# Shaping an antibody Fv against glycine cleavage H-protein

The target is the glycine cleavage H-protein from Lactobacillaceae: MATKNTYFWTKQQADGTIRVGLNDQGRDDLGQVSFIDLPAVGTELTVGGKFISLEAEKAVTDLESPVAGTIVAVNEQLADQPEALSSSDDQQNWIVAVK

The starting binder is an antibody Fv with heavy (HC) and light (LC) variable domains: VH: EVQLQESGPSLVKPSQTLSLTCSVTGDSLTSDFWSWIRKFPGNKLEYMGYIVDPEHLHYHPSLKSRISITRDTSKNQHYLQLSSVTTEDTATYYCANGILEYWGEGTLVTVSA VL: DIVLTQSPATLSVTPGDSVSLSCRASQSVSSYLHWYQQKSHESPRLLIKYATELESGIPSRFSGSGSGTDFTLSINSVETEDFGMYFCQQNQRTPWTFGGGTKLEIK

Numbering runs sequentially along each chain, without an antibody scheme. Binder residues are marked HC or LC.

The site centers on a largely nonpolar target loop, P39 to V41, and the strand residues G42 and V72. HC F33, HC Y50 and LC W96 surround target V41, while LC Y32 covers target P39 and A40. Charged residues form the rim, with target D37 and E76 facing the LC, and target D15 and K99 facing the HC.

All structures and outcomes here are computed rather than measured, with each effect resting on how a structure prediction rates the interface.

## Step 1. HC V52Y

HC V52, in CDR-H2, rests against target V72. Its replacement by tyrosine is computed to be favorable and is carried forward. The tyrosine keeps that contact and also reaches target K99, so the ring probably helps by covering more surface.

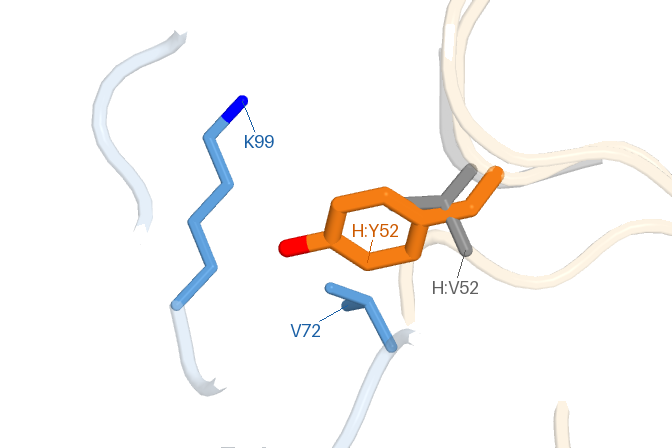
HC V52Y beside target V72 and K99, with the old side chain gray, the new one orange and the target residues blue. Throughout, dashed lines are the polar contacts of just the one model drawn; the text counts only contacts that most of the models share.

## Step 2. LC S30T

LC S30, in CDR-L1, forms a hydrogen bond with target D37. Threonine here is computed to be unfavorable, and serine stays. Although it also has a hydroxyl, threonine only grazes target D37, and LC Q92 loses its own hydrogen bond to that residue. The added methyl group may disturb a closely fitted polar cluster.

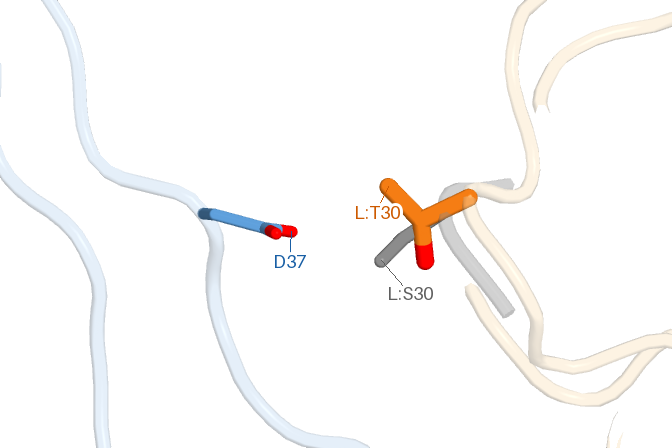
LC S30T beside target D37.

## Step 3. HC Y52Q/LC Y32F

HC Y52 lies against target V72 and K99, and LC Y32, in CDR-L1, against target P39 and A40. The double replacement is computed to be strongly unfavorable and is dropped. The model cannot place this variant reliably, so no contacts explain the result. Losing the HC ring or the LC hydroxyl could each contribute.

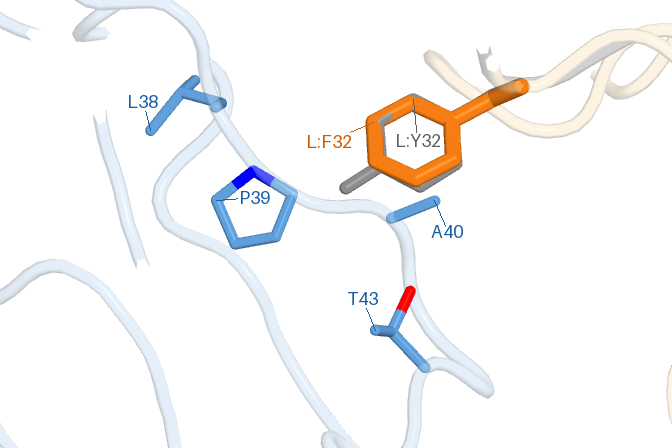
LC Y32F, overlaid on the earlier design's pose, with target L38, P39, A40 and T43.

## Step 4. LC Y32F/LC T94I

LC Y32 covers target P39 and A40, while LC T94, in CDR-L3, hydrogen-bonds to target E76 through both backbone and side chain. Together these replacements are computed to be strongly unfavorable, and neither is kept.

Phenylalanine preserves the ring contacts, but isoleucine loses both hydrogen bonds and hardly meets target E76. That makes LC T94I the likelier cause, although its effect is not isolated.

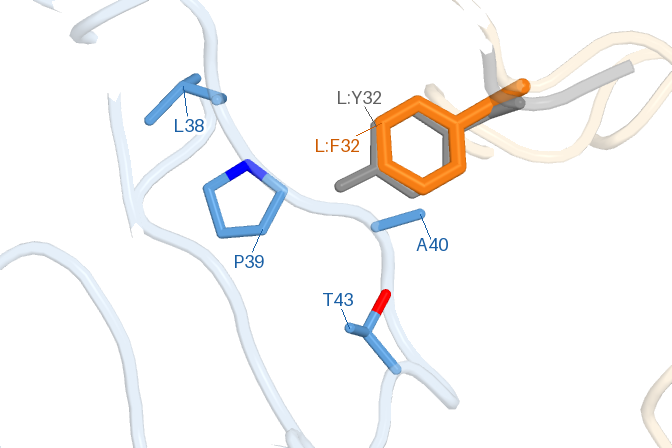
LC Y32F with target L38, P39, A40 and T43.

## Step 5. HC Y52R

Arginine replaces the tyrosine that spans target V72 and K99. The change is computed to be strongly unfavorable, so tyrosine remains. No dependable model of the complex emerges. On chemical grounds, a flexible cation is probably a poor partner for a valine and a lysine.

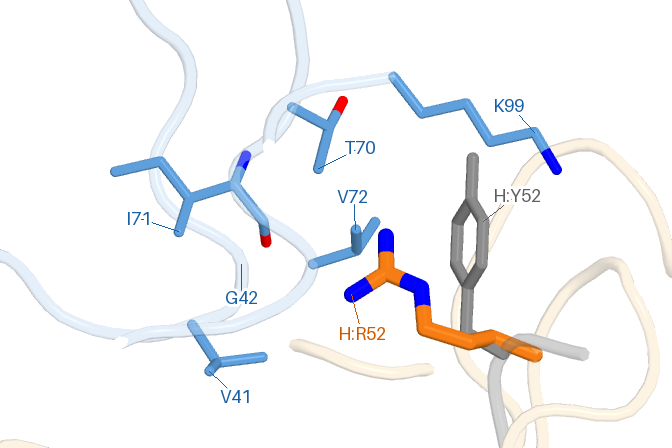
HC Y52R, overlaid on the earlier design's pose, with target residues including T70, V72 and K99.

## Step 6. LC Y32L

The ring of LC Y32 sits over target P39 and A40. Leucine in its place is computed to be unfavorable and is set aside.

The leucine contacts target T43 instead, and the Fv shifts. HC D53 loses its salt bridge to target K99, and HC H56 loses its hydrogen bond to target D15 and its contact with target V72. In exchange, HC T30 meets target D15 and HC D32 pairs with target K99. The flat ring may therefore help orient the whole binder.

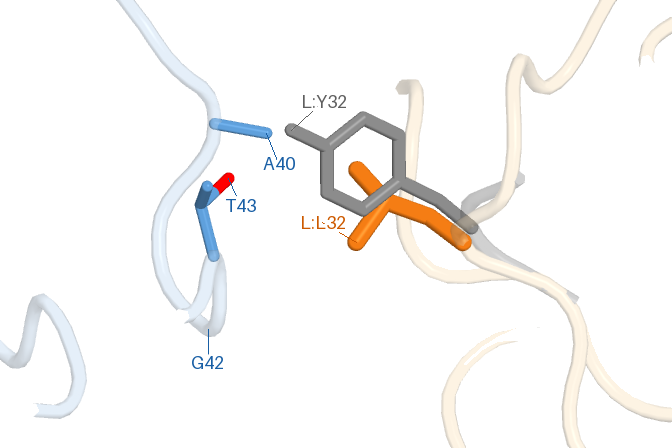
LC Y32L near target A40, G42 and T43, with the old binder overlaid on the new pose.

## Step 7. HC E55F/LC Q92K

HC E55, in CDR-H2, only brushes target D15. LC Q92, in CDR-L3, hydrogen-bonds to target D37 and the backbone of target L38. This pair is computed to be favorable, and both replacements join the best design so far.

Lysine keeps the backbone bond and forms a salt bridge with target D37. Phenylalanine makes little contact, but removes a negative charge near target D15. Either change could improve the charge match, and their shares cannot be separated.

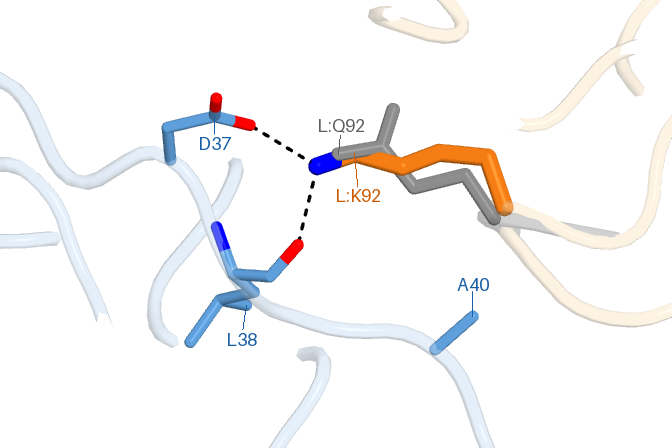
LC Q92K with target D37, L38 and A40.

## Step 8. LC S30F

Phenylalanine replaces the serine that hydrogen-bonds to target D37. The effect is computed to be strongly unfavorable, and serine is retained. The ring lies against target F35 and D37, but this contact apparently cannot repay the cost of depriving a carboxylate of its polar partner.

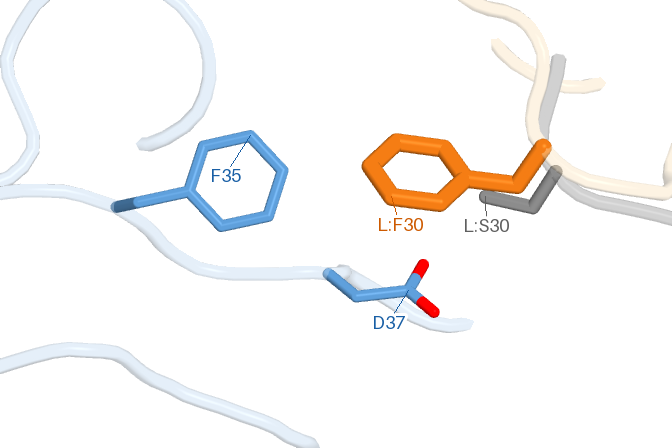
LC S30F with target F35 and D37.

## Step 9. HC H56N/LC K92R

HC H56, in CDR-H2, hydrogen-bonds to target D15 and touches target V72. LC K92 links target D37 and the backbone of target L38. Computed to be strongly unfavorable, the combination is discarded.

Asparagine retains only the contact with target V72, and arginine keeps the salt bridge without the backbone bond. Each position thus gives up a hydrogen bond, and either loss could matter.

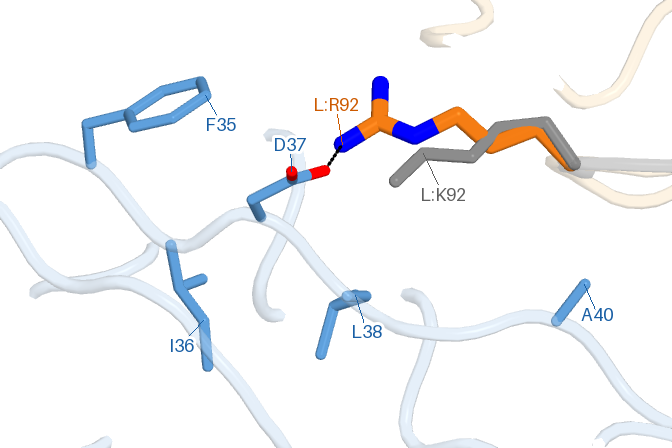
LC K92R with target F35, I36, D37, L38 and A40.

## Step 10. LC K92R

Here the only residue replaced is the lysine bonded to target D37 and L38. Arginine is computed to be unfavorable, so lysine stays. The arginine skims several target residues, including D37, L38 and E76, without a steady bond to any. Positive charge alone seems insufficient, and lysine's compact tip may fit better. The larger penalty in step 9 suggests that HC H56N adds a cost there.

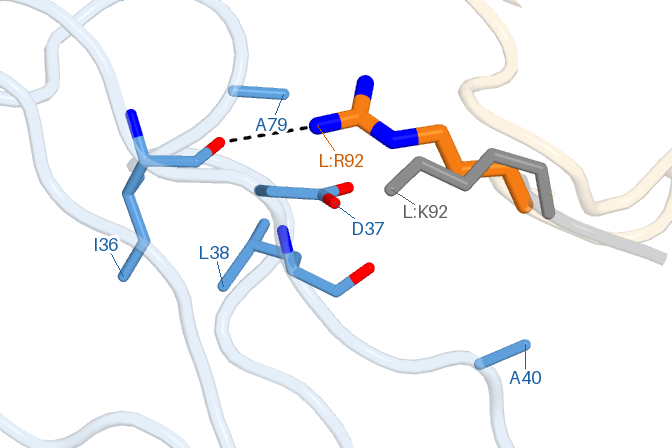
LC K92R with target I36, D37, L38, A40 and A79.

## Step 11. HC F33Q/LC T94I

HC F33, in CDR-H1, nestles among target V41, G42, T70 and V72, while LC T94 hydrogen-bonds to target E76. Replacing both is computed to be strongly unfavorable, and the best design so far stands.

Glutamine trades the broad ring contact for a hydrogen bond to the backbone of target I71. Isoleucine again loses the bonds to target E76. Both losses plausibly contribute.

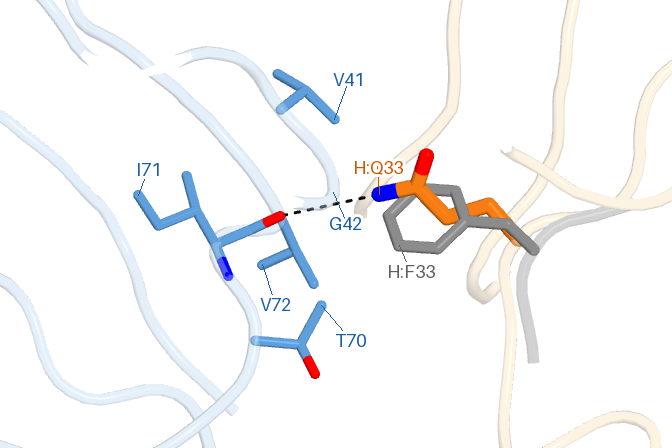
HC F33Q with target V41, G42, T70, I71 and V72.

## Step 12. HC F33L/LC K92D

These replacements remove the HC ring between target V41 and V72 and the LC lysine paired with target D37. They are computed to be strongly unfavorable and are not adopted. The binder's placement is too uncertain for contacts to be read. Repulsion between the new aspartate and target D37 is plausible, as is poorer coverage by leucine.

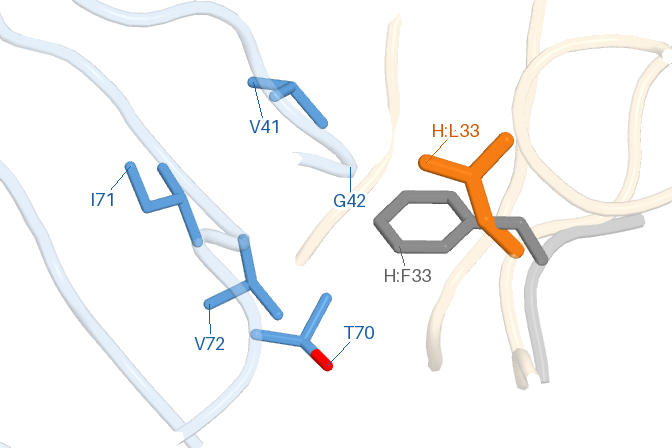
HC F33L with target V41, G42, T70, I71 and V72.

## Step 13. HC Y52F/LC K92V

HC Y52 contacts target V72 and K99, and LC K92 bonds to target D37 and L38. This variant is computed to be unfavorable and goes no further.

Phenylalanine keeps the tyrosine's contacts, and HC H56 gains one with target T17. Valine, however, can make neither of lysine's polar bonds. The loss at LC position 92 is the more likely explanation, though a role for the tyrosine hydroxyl is not excluded.

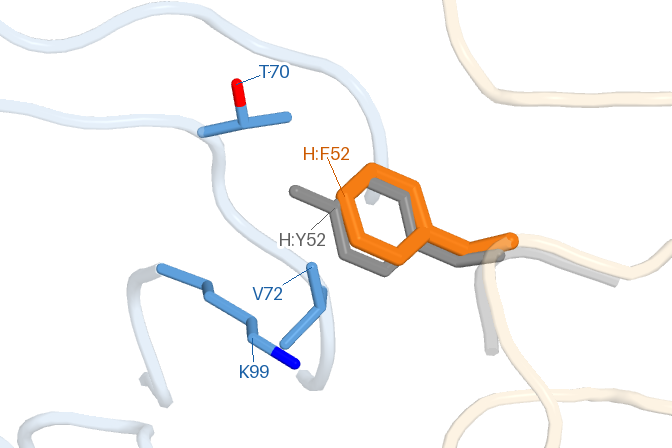
HC Y52F with target T70, V72 and K99.

## Step 14. LC S31E

LC S31, in CDR-L1, has no lasting contact with the target. Glutamate at this position is computed to be favorable and is carried forward. It forms a salt bridge with target K50, which appears to outweigh the cost of bringing a like charge near target D37.

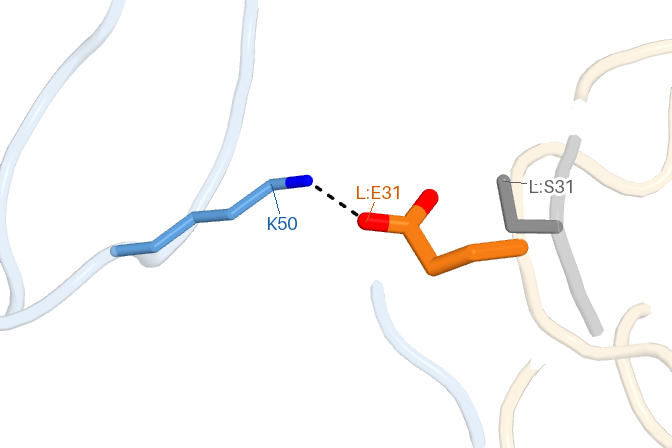
LC S31E with target K50.

## Step 15. HC F33N/LC E31T

HC F33 covers the patch around target V41 and V72, and LC E31 pairs with target K50. The two replacements are computed to be strongly unfavorable, and neither is retained. Asparagine makes only glancing contact with the patch, and threonine has no stable partner. Lost nonpolar contact and the lost salt bridge probably both count.

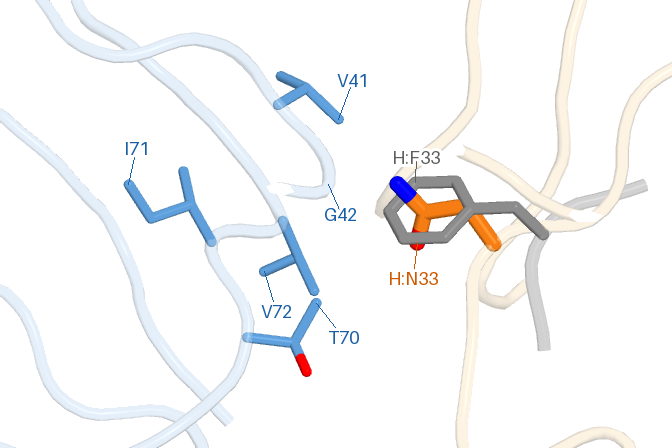
HC F33N with target V41, G42, T70, I71 and V72.

## Step 16. HC I99V/HC E101G

In the best design so far, neither of these CDR-H3 residues touches the target consistently. Their joint replacement is computed to be favorable, and both changes are kept.

Valine just reaches target V41 and G42, and glycine makes no steady contact, so the contacts do not explain the gain. A change in the loop's shape or charge is possible.

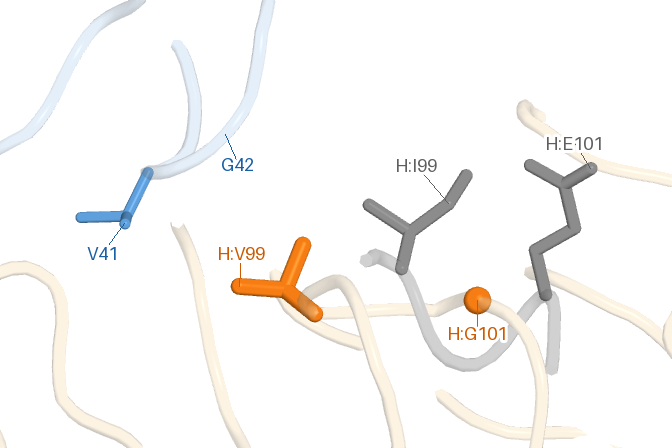
HC I99V/HC E101G with target V41 and G42.

## Step 17. LC S30Y

Tyrosine takes the place of the serine bonded to target D37. This replacement is computed to be strongly unfavorable and is rejected. The ring leans on target D37 without a hydrogen bond, and LC N91 loses its bond to the backbone of target V41. Together with steps 2 and 8, this suggests that the position needs both a hydroxyl and very little bulk.

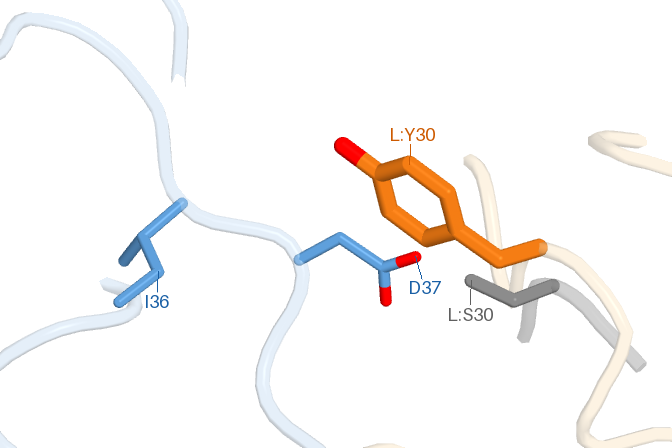
LC S30Y with target I36 and D37.

## The resulting design

The best design overall comes from step 16: VH: EVQLQESGPSLVKPSQTLSLTCSVTGDSLTSDFWSWIRKFPGNKLEYMGYIYDPFHLHYHPSLKSRISITRDTSKNQHYLQLSSVTTEDTATYYCANGVLGYWGEGTLVTVSA VL: DIVLTQSPATLSVTPGDSVSLSCRASQSVSEYLHWYQQKSHESPRLLIKYATELESGIPSRFSGSGSGTDFTLSINSVETEDFGMYFCQQNKRTPWTFGGGTKLEIK

It carries HC V52Y/E55F/I99V/E101G and LC S31E/Q92K. Relative to the start, this set is computed to be strongly favorable, and the interface is predicted with confidence.

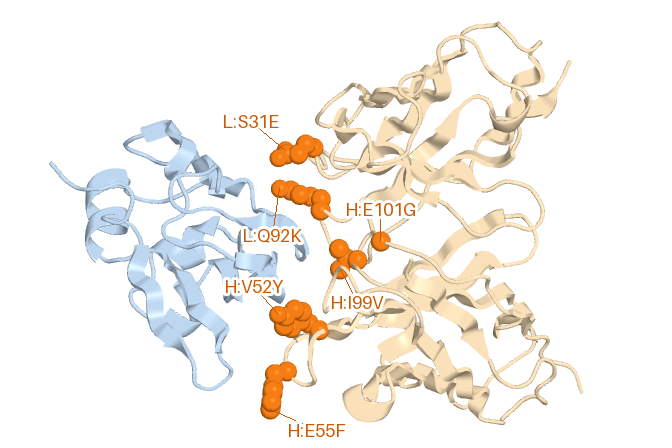
The final complex, with the target pale blue, the binder pale orange and the side chains that differ from the start as orange spheres.

## What the target asks of a binder

The predictions favor aromatic side chains over the nonpolar center: HC F33, HC Y50 and LC W96 around target V41, HC Y52 across target V72 and K99, and LC Y32 on target P39 and A40. Single replacements support the rings at HC 52 and LC 32. HC F33 is changed only in pairs, and the case for HC Y50 and LC W96 rests on modelled contacts alone.

At the rim, they favor closely fitted polar partners. Target D37 is best served by a small serine at LC 30 and a lysine at LC 92, which also reaches the backbone of target L38. LC T94 supplies hydrogen bonds to target E76. LC E31, HC D53 and LC R93 form salt bridges with target K50, K99 and D80, respectively. Histidine appears preferable to asparagine at HC 56, although its bond to target D15 is absent from the final model.

The predictions argue against added bulk at LC 30, leucine at LC 32, and arginine at HC 52 or LC 92. With less certainty, because the replacements come in pairs, they also argue against removing the ring at HC 33, isoleucine at LC 94, and valine or aspartate at LC 92. Around target D37, even conservative replacements can lower predicted binding, so side-chain shape deserves as much attention as charge.